# Mutating an antibody against a CdiA-CT RNase domain

The target is a bacterial CdiA-CT RNase A domain-containing protein from Enterobacterales: MKIWGHAIRGHVGKINAQLLARFEADPKIRASSTFTDMKTADWAIGNGVAANQDKISAFMAGSDTRIILNYESSTNIGRVIYKGQTKSIDSNKVVIVIDKDPLMPNGYRIQTAYPR

The starting antibody Fv, numbered sequentially along each chain: VH: DVQLQESGPSLVKPSQTLSLTCSVTGDSITSDSWSWIRKFPGNRLEYMGYVRSNGSTVYNPSLKSRISITRDTSKNQYYLDLNSVTTEDTATYYCANAPLDYWGQGTLVTVSA VL: DIVLTQSPATLSVTPGNSVSLSCRASQSIGANLHWYQQKSHESPRLLIKYTSTRMSGIPSRFRGRGRGTRFRLSINSVETEDFGMYFCQQVGPRLDTFGGGTKLEIK

Modelled complex:
């Protein structure tokens, strides 16, 4: 089951024109990014969660309702365009935003994830 | 919920092209990547490849000269073509999304004279 | 190429007892290991992603552990519905490989 597919759809498989259009749609963002495809996104998020299990365990035991995790992959997993630029840069860095969610089997959900 | 269903011939002659269709319901095929997997007699599974939301493909190198995965977004279907088959291509063929979260029911294809 | 070796090939168990299935990788794969169940005449069912993350709807008696080259799937208090084939899968960003399977059968 694709647990986070809907939450990350805007960050998967986008071409540069789509990435650039996000700056006009949301003037507040500083970067626009995409995972290469859904398989790569699933792999990047899964490895990011696995690499951050200690932080997630501490988060679940604490009172915060959101944690932001970083993961650096051994290979590129997507592309980023920074505001003011027109060309993308390959990225191996992933941001994963996790919210507590008692309805989920593990007690949390992936709120969003994207390359940085 | 997403559902996938394979269709196509159950018997193909050696040297012909094996052609299968996967019909997807419950999601647009442009929102994910879509794969073909096969299970040989004796329970060996092989990840054959997938097609991305933009139409580009990733193929298993062992099949690269023979495999084609394509799609028709208006029918919400994607396809497997495997050229120049031999009896060693006899297997149960499954469609699935590329991360393999959900699978079709599988269809047995026998390659026999 | 990464080779996954599952052992034992067949595991016989009386319902109510617990079992552990083994998957060994020919080289380190980090946590990139999934587990599938396949019953007769059904498609594979994803149980566990990335070594230990149980999928929605999978009973808590299924637990995964491991890292690197050695992985295990534990089933506590096996139920009659659990009998069938179990496959491990090495997952990558592009393509995957599978183990040869373990058949879990009634003793």
């Amino acid at each position: 089951m694709k647990i986070w597919g809907h939450a990350i759809r805007g960050h998967v498989g986008k071409i540069n024109a789509q990435l650039l259009a996000r700056f006009e749609a949301d003037p507040k963002i500083r970067a626009s990014s995409t995972f290469t495809d859904m398989k790569t996104a699933d792999w990047a998020i899964g490895n990011g969660v696995a690499a951050n299990q200690d932080k997630i365990s501490a988060f679940m035991a604490g009172s915060d309702t959101r944690i932001i995790l970083n993961y650096e992959s051994s290979t590129n997993i997507g592309r980023v365009i920074y505001k003011g630029q027109t060309k993308s840069i390959d990225s191996n860095k992933v941001v994963i935003v996790i919210d507590k969610d008692p309805l989920m089997p593990n007690g949390y959900r992936i709120q969003t994830a994207y390359p940085r | 919920d997403v559902q996938l269903q394979e269709s196509g011939p159950s018997l193909v002659k050696p040297s012909q092209t094996l052609s299968l269709t996967c019909s997807v319901t419950g999601d647009s095929i442009t929102s994910d990547s879509w794969s073909w997997i096969r299970k040989f007699p004796g329970n060996r599974l092989e990840y054959m490849g997938y097609v991305r939301s933009n139409g580009s493909t990733v193929y298993n190198p062992s099949l690269k000269s023979r495999i084609s995965i394509t799609r028709d977004t208006s029918k919400n279907q994607y396809y497997l073509d495997l050229n120049s088959v031999t009896t060693e291509d006899t297997a149960t063929y499954y469609c699935a999304n590329a991360p393999l979260d959900y699978w079709g029911q599988g269809t047995l294809v026998t390659v026999s004279a | 190429d990464i080779v996954l070796t599952q052992s034992p090939a067949t595991l016989s168990v009386t319902p109510g007892n617990s079992v552990s299935l083994s998957c060994r990788a020919s080289q380190s794969i980090g946590a990139n290991l999934h587990w599938y169940q396949q019953k007769s005449h059904e498609s594979p069912r994803l149980l566990i992603k990335y070594t230990s993350t149980r999928m929605s709807g999978i009973p808590s008696r299924f637990r995964g552990r491991g890292r690197g080259t050695r992985f295990r799937l534990s089933i506590n208090s096996v139920e009659t519905e659990d009998f069938g084939m179990y496959f491990c899968q090495q997952v990558g960003p592009r393509l995957d490989t599978f183990g040869g399977g373990t058949k879990l059968e009634i003793k």

Every structure and effect here is a computational prediction, with no experimental confirmation.

## 1. Heavy D101→Y

What's the binding verdict on heavy D101→Y? This CDR-H3 aspartate rests against target K2, close to the like charge of target D42.

Favorable: predicted binding is stronger, and this candidate becomes the running best. The tyrosine packs on target W4 and hydrogen-bonds to D42. Trading repulsion for a hydrogen bond probably outweighs the loss of light K49's salt bridge to D42.

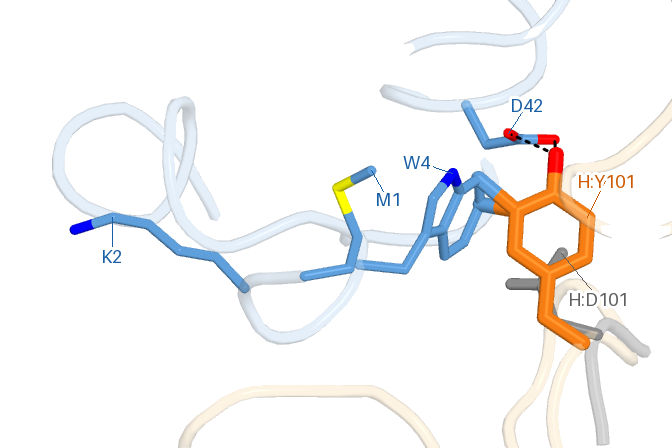
Heavy D101→Y with target M1, K2, W4 and D42, showing the old side chain in gray, the new in orange and the target in blue. Dashes in these pictures mark polar contacts in a single prediction; the discussion ignores those that don't recur across predictions.

## 2. Heavy A98→Q

What does heavy A98→Q do to affinity? The CDR-H3 alanine sits against target K39.

It lowers predicted affinity. Glutamine still touches K39, but heavy Y47 loses its packing on that lysine, as does heavy Y50 on target D37. The longer side chain may crowd its neighbors.

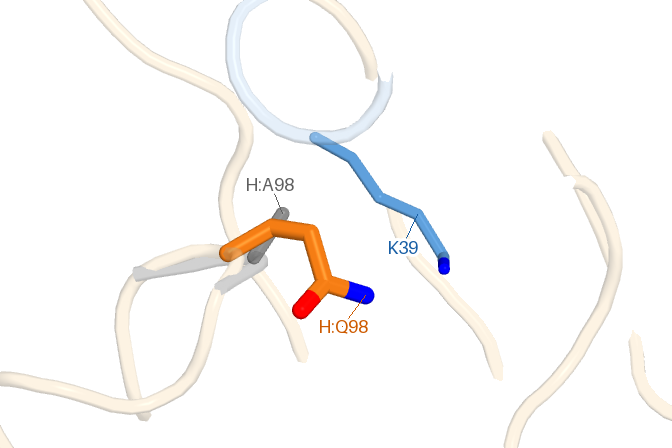
Heavy A98→Q beside target K39.

## 3. Heavy D27→N, R52→V, P99→G and light V91→A

Would I regret ordering these four mutations? Heavy D27 and R52 form salt bridges with target R9 and D37, respectively. Heavy P99 lies against target W4, M38 and D42, while light V91 grazes target K39 and W43.

Probably: predicted binding gets much worse. Both salt bridges go, although heavy V52 still touches D37, and heavy G99 finds no steady partner. Removing charge and packing together is a plausible cause, but no single mutation can be blamed.

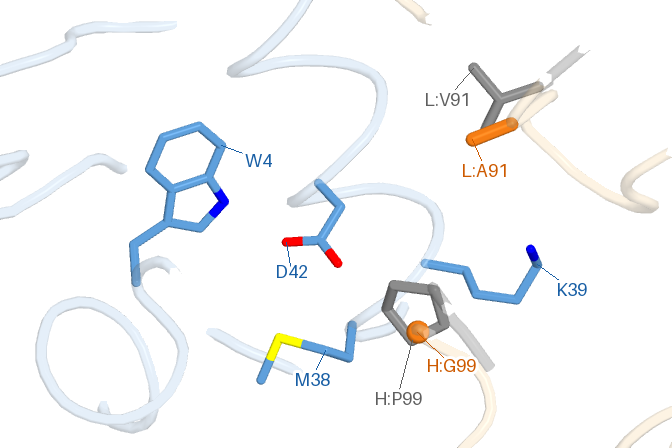
Heavy P99→G and light V91→A with target W4, M38, K39 and D42.

## 4. Heavy D27→P

Would heavy D27→P alone strengthen the grip? It replaces the CDR-H1 aspartate paired with target R9.

No, modelled binding stays roughly where it was, and the running best stands. Proline gives up the salt bridge and leans on target I3. Either the bridge contributes little or the new packing compensates.

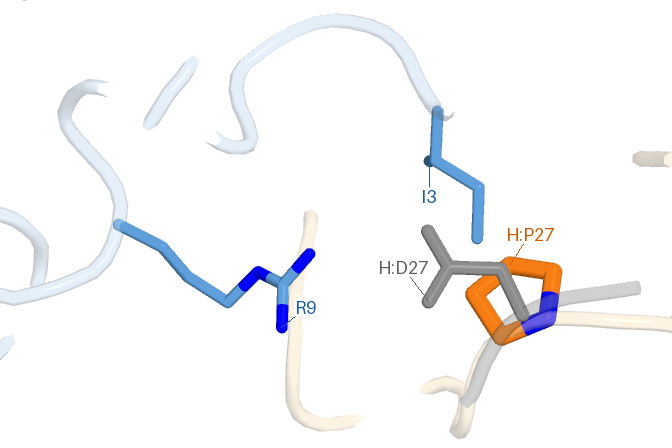
Heavy D27→P with target I3 and R9.

## 5. Heavy P99→N, Y102→T and light K49→T, P93→F

What's the verdict on this combination? Heavy P99 contacts target W4, M38 and D42, and heavy Y102 hydrogen-bonds to W4's backbone. Light K49 brushes W4, and light P93 rests on target W43.

Unfavorable: predicted binding is far weaker. Heavy N99 keeps only D42, and heavy T102 loses the hydrogen bond. Light T49 meets target I3, and light F93 lies against target T40 and W43. Light Y50 and R94 also lose bonds to the target backbone, suggesting a wider disturbance.

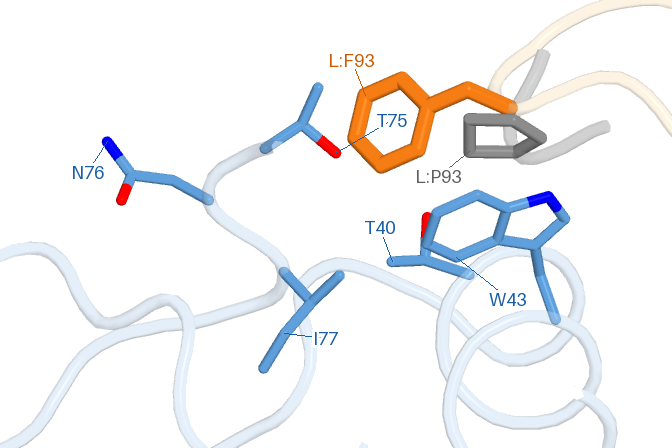
Light P93→F with target T40, W43, T75, N76 and I77.

## 6. Light P93→F

What does light P93→F do to affinity by itself? The CDR-L3 proline sits against target W43.

It sharply lowers predicted affinity, and no reliable bound structure emerges. This mutation could account for the previous drop alone. Proline may help shape the loop in this design, but there are no trustworthy contacts to check.

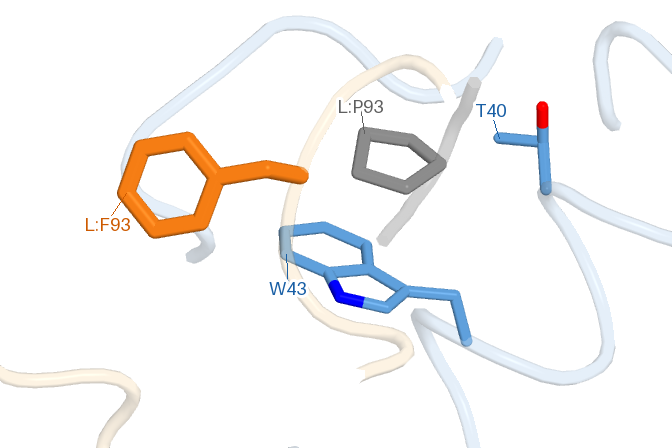
Light P93→F laid onto the earlier design's pose, with target T40 and W43.

## 7. Heavy Y101→I and light T53→N, R54→S, P93→K

Is this set an order I'd regret? Heavy Y101 contacts target W4 and D42, and light P93 contacts target W43. In CDR-L2, light T53 and R54 just reach target N106 and P105, respectively.

Probably, since computed binding is much worse. All four replacements only skim the target. Light K49 regains its D42 salt bridge, but light N32 loses a hydrogen bond to W43. Weaker packing at heavy 101 and light 93 may both contribute.

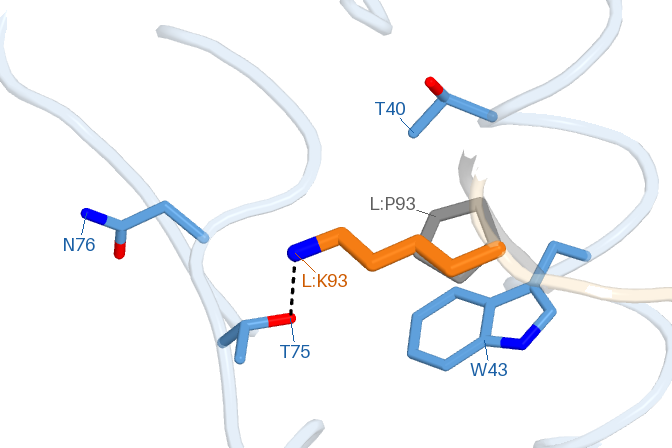
Light P93→K with target T40, W43, T75 and N76.

## 8. Heavy A98→Y

Would heavy A98→Y tighten the hold? It puts an aromatic ring where alanine meets target K39.

No, it weakens the predicted grip. Tyrosine still touches K39, and light K49 recovers its salt bridge. However, heavy Y47 and Y50 lose the same packing as with glutamine, and heavy D32 leaves target M38. Both results suggest there is little spare room here.

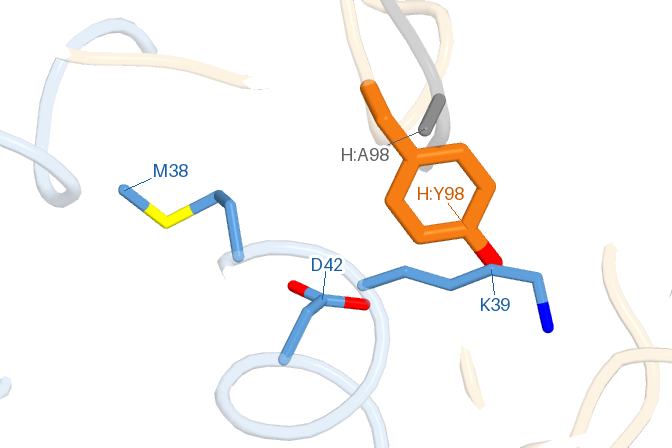
Heavy A98→Y with target M38, K39 and D42.

## 9. Heavy R52→K

What's the binding verdict on heavy R52→K? This CDR-H2 arginine packs against target D37 and forms a salt bridge with it.

Unfavorable: weaker predicted binding. Lysine keeps both interactions, so the contacts don't explain the drop. Arginine's broad, flat charged group may simply fit the carboxylate better.

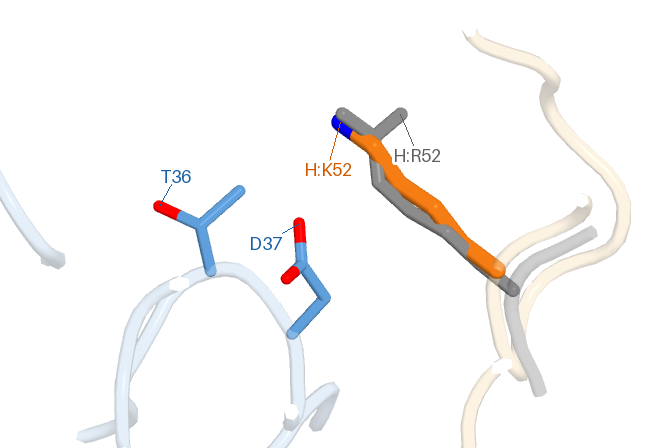
Heavy R52→K with target T36 and D37.

## 10. Heavy S33→D

How does heavy S33→D affect affinity? The CDR-H1 serine makes only glancing contact with target D37 and M38.

It raises predicted affinity, giving a new running best. Aspartate packs against M38 and hydrogen-bonds to its backbone. That anchor apparently outweighs the cost of bringing a negative charge near D37.

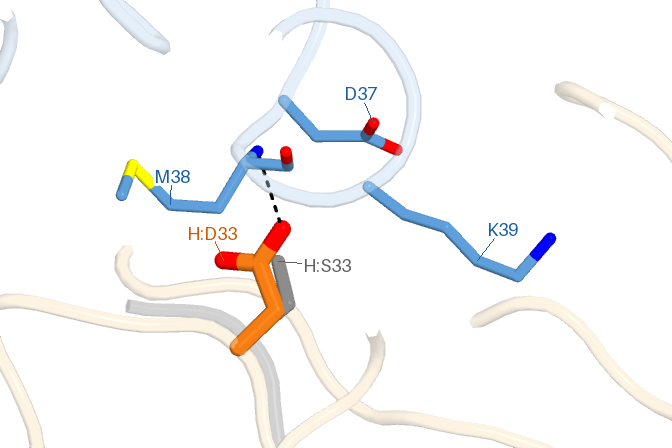
Heavy S33→D with target D37, M38 and K39.

## 11. Light Y50→W

Would I regret ordering light Y50→W? This CDR-L2 tyrosine hydrogen-bonds to both the side chain and backbone of target D42, and lies against target W43 and G46.

Probably: modelled binding falls steeply. Tryptophan spreads across target W4, D42, I45, G46 and V49, but keeps only the backbone bond to D42. Heavy Y102 loses W4, and light N32 loses its bond to W43. The site seems to prefer tyrosine's hydroxyl and size to extra hydrophobic surface.

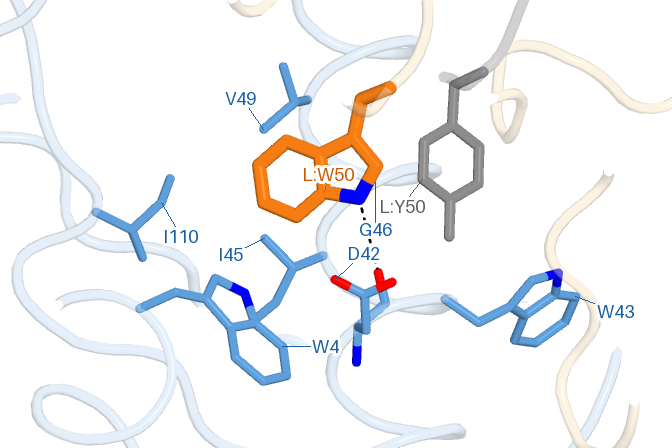
Light Y50→W with target W4, D42, W43, I45, G46, V49 and I110.

## 12. Heavy D27→N, A98→G, Y102→F and light D96→L

Would these mutations strengthen the grip? Heavy D27 contacts target I3 and R9, heavy A98 touches target K39, and heavy Y102 packs on target W4 and bonds to its backbone. Light D96 forms a salt bridge with K39.

No, the predicted grip is far weaker, with no dependable bound structure. Stripping two partners from K39 is one possible cause, but the four effects cannot be separated.

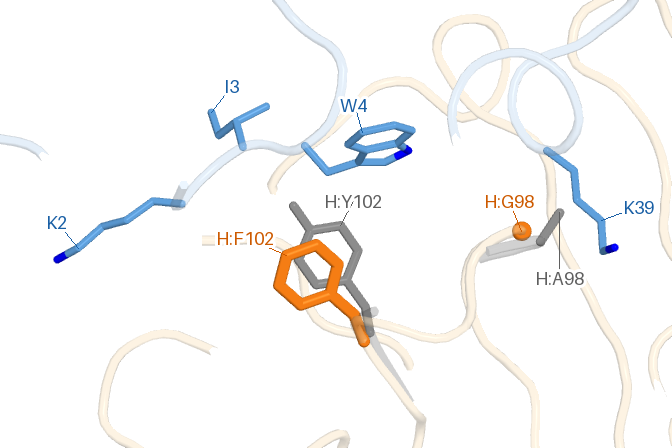
Heavy Y102→F and A98→G laid onto the earlier design's pose, with target K2, I3, W4 and K39.

## 13. Light L33→V

What's the verdict on light L33→V? This CDR-L1 leucine has no steady contact with the target.

Indifferent: no real change in predicted binding, so leucine stays. Valine makes no steady contact either, and the smaller side chain seems to leave the interface undisturbed.

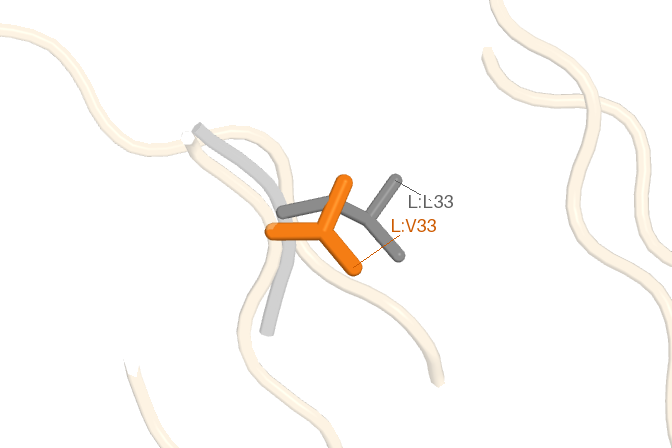
Light L33→V, with no target residue close enough to draw.

## 14. Heavy N54→S, P99→V and light T53→L, S56→Y

What does this group do to affinity? Heavy P99 rests on target W4 and D42, and light S56 grazes target P105. Heavy N54 and light T53 have no steady target partners.

It raises predicted affinity, and all four mutations enter the running best. Heavy V99 packs on target K39 and D42, light L53 on target W4 and V49, and light Y56 on target K2 and M104. Heavy S54 still makes no steady contact. Heavy Y101 leaves W4 and D42 to join heavy Y102 on target I3. Broader hydrophobic coverage by CDR-L2 plausibly helps, though the credit belongs to the group.

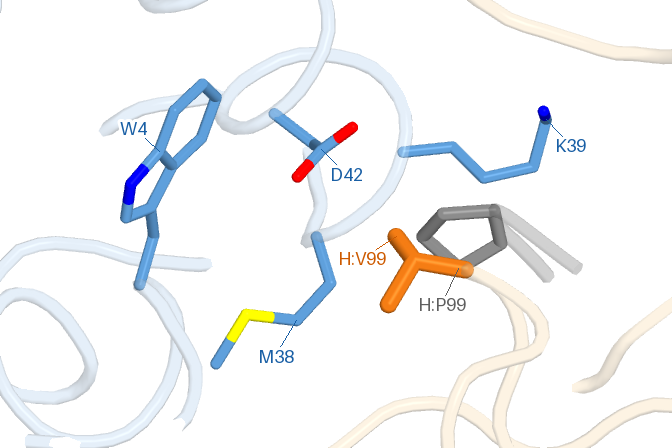
Heavy P99→V with target W4, M38, K39 and D42.

## 15. Light P93→Y

Is light P93→Y something I'd regret ordering? The proline now packs on target W43, while its backbone hydrogen-bonds to target T40.

Not really: predicted binding is about the same, and the running best keeps proline. Tyrosine makes no steady contact, light G92 and R94 lose backbone bonds to target K39, and heavy Y101 gains target K2. These contacts don't explain why tyrosine is tolerated when phenylalanine was not, though the surrounding design has changed.

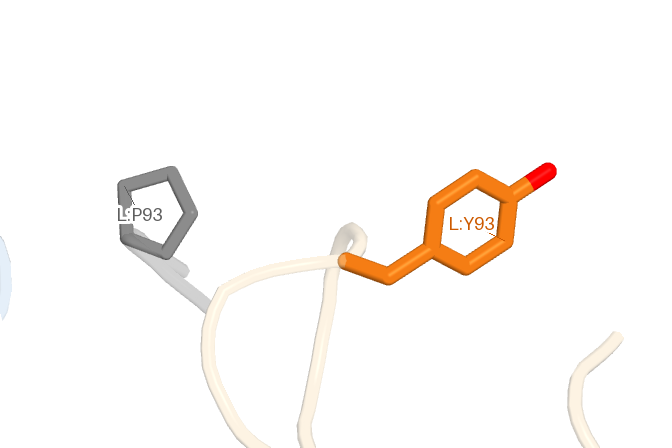
Light P93→Y, with the old binder laid onto the new pose and no target residue close enough to draw.

## 16. Heavy S31→F

Would heavy S31→F strengthen the hold? This CDR-H1 serine lies against target R9.

No, computed binding stays about level, and serine is retained. Phenylalanine also rests on R9 but finds no further partner, which may be why its ring adds little.

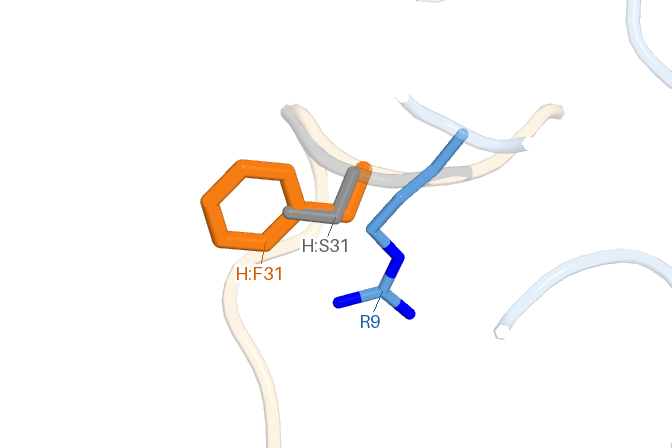
Heavy S31→F beside target R9.

## What this target wants

The best design overall is candidate 14: VH: DVQLQESGPSLVKPSQTLSLTCSVTGDSITSDDWSWIRKFPGNRLEYMGYVRSSGSTVYNPSLKSRISITRDTSKNQYYLDLNSVTTEDTATYYCANAVLYYWGQGTLVTVSA VL: DIVLTQSPATLSVTPGNSVSLSCRASQSIGANLHWYQQKSHESPRLLIKYTSLRMYGIPSRFRGRGRGTRFRLSINSVETEDFGMYFCQQVGPRLDTFGGGTKLEIK

It carries heavy S33→D, N54→S, P99→V and D101→Y, plus light T53→L and S56→Y. Its interface is modelled with confidence, and its predicted binding is far better than the starting antibody's.

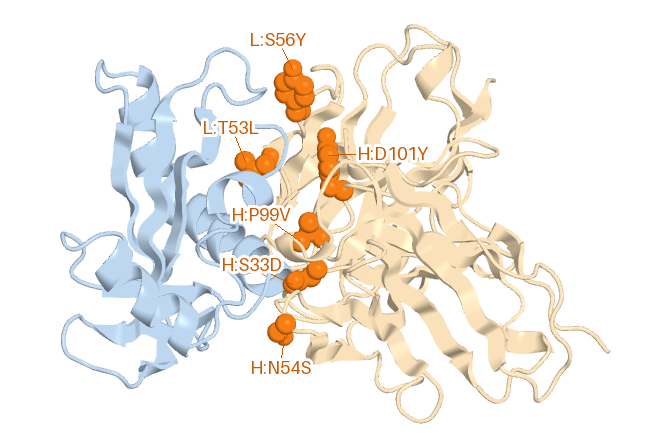
The final complex, with the target in pale blue, the binder in pale orange and side chains that differ from the start as orange spheres.

The predictions favor precise polar contacts along target D37 to W43. That means arginine at heavy 52 for D37, aspartate at heavy 33 for the M38 backbone, and tyrosine at light 50 for D42. Around target K39, they favor a small alanine at heavy 98, with light D96 supplying the opposite charge, though that aspartate is never tested alone.

Near target K2, I3, W4, V49 and M104, they favor hydrophobic and aromatic side chains: tyrosine at heavy 101 and, as a group with heavy V99, leucine at light 53 and tyrosine at light 56. Heavy 27, heavy 31 and light 33 appear tolerant of the single mutations tried.

The models argue against bulk at heavy 98, lysine at heavy 52, tryptophan at light 50 and a negative charge at heavy 101. Proline remains the cautious choice at light 93, where one aromatic replacement is neutral and another loses the predicted complex.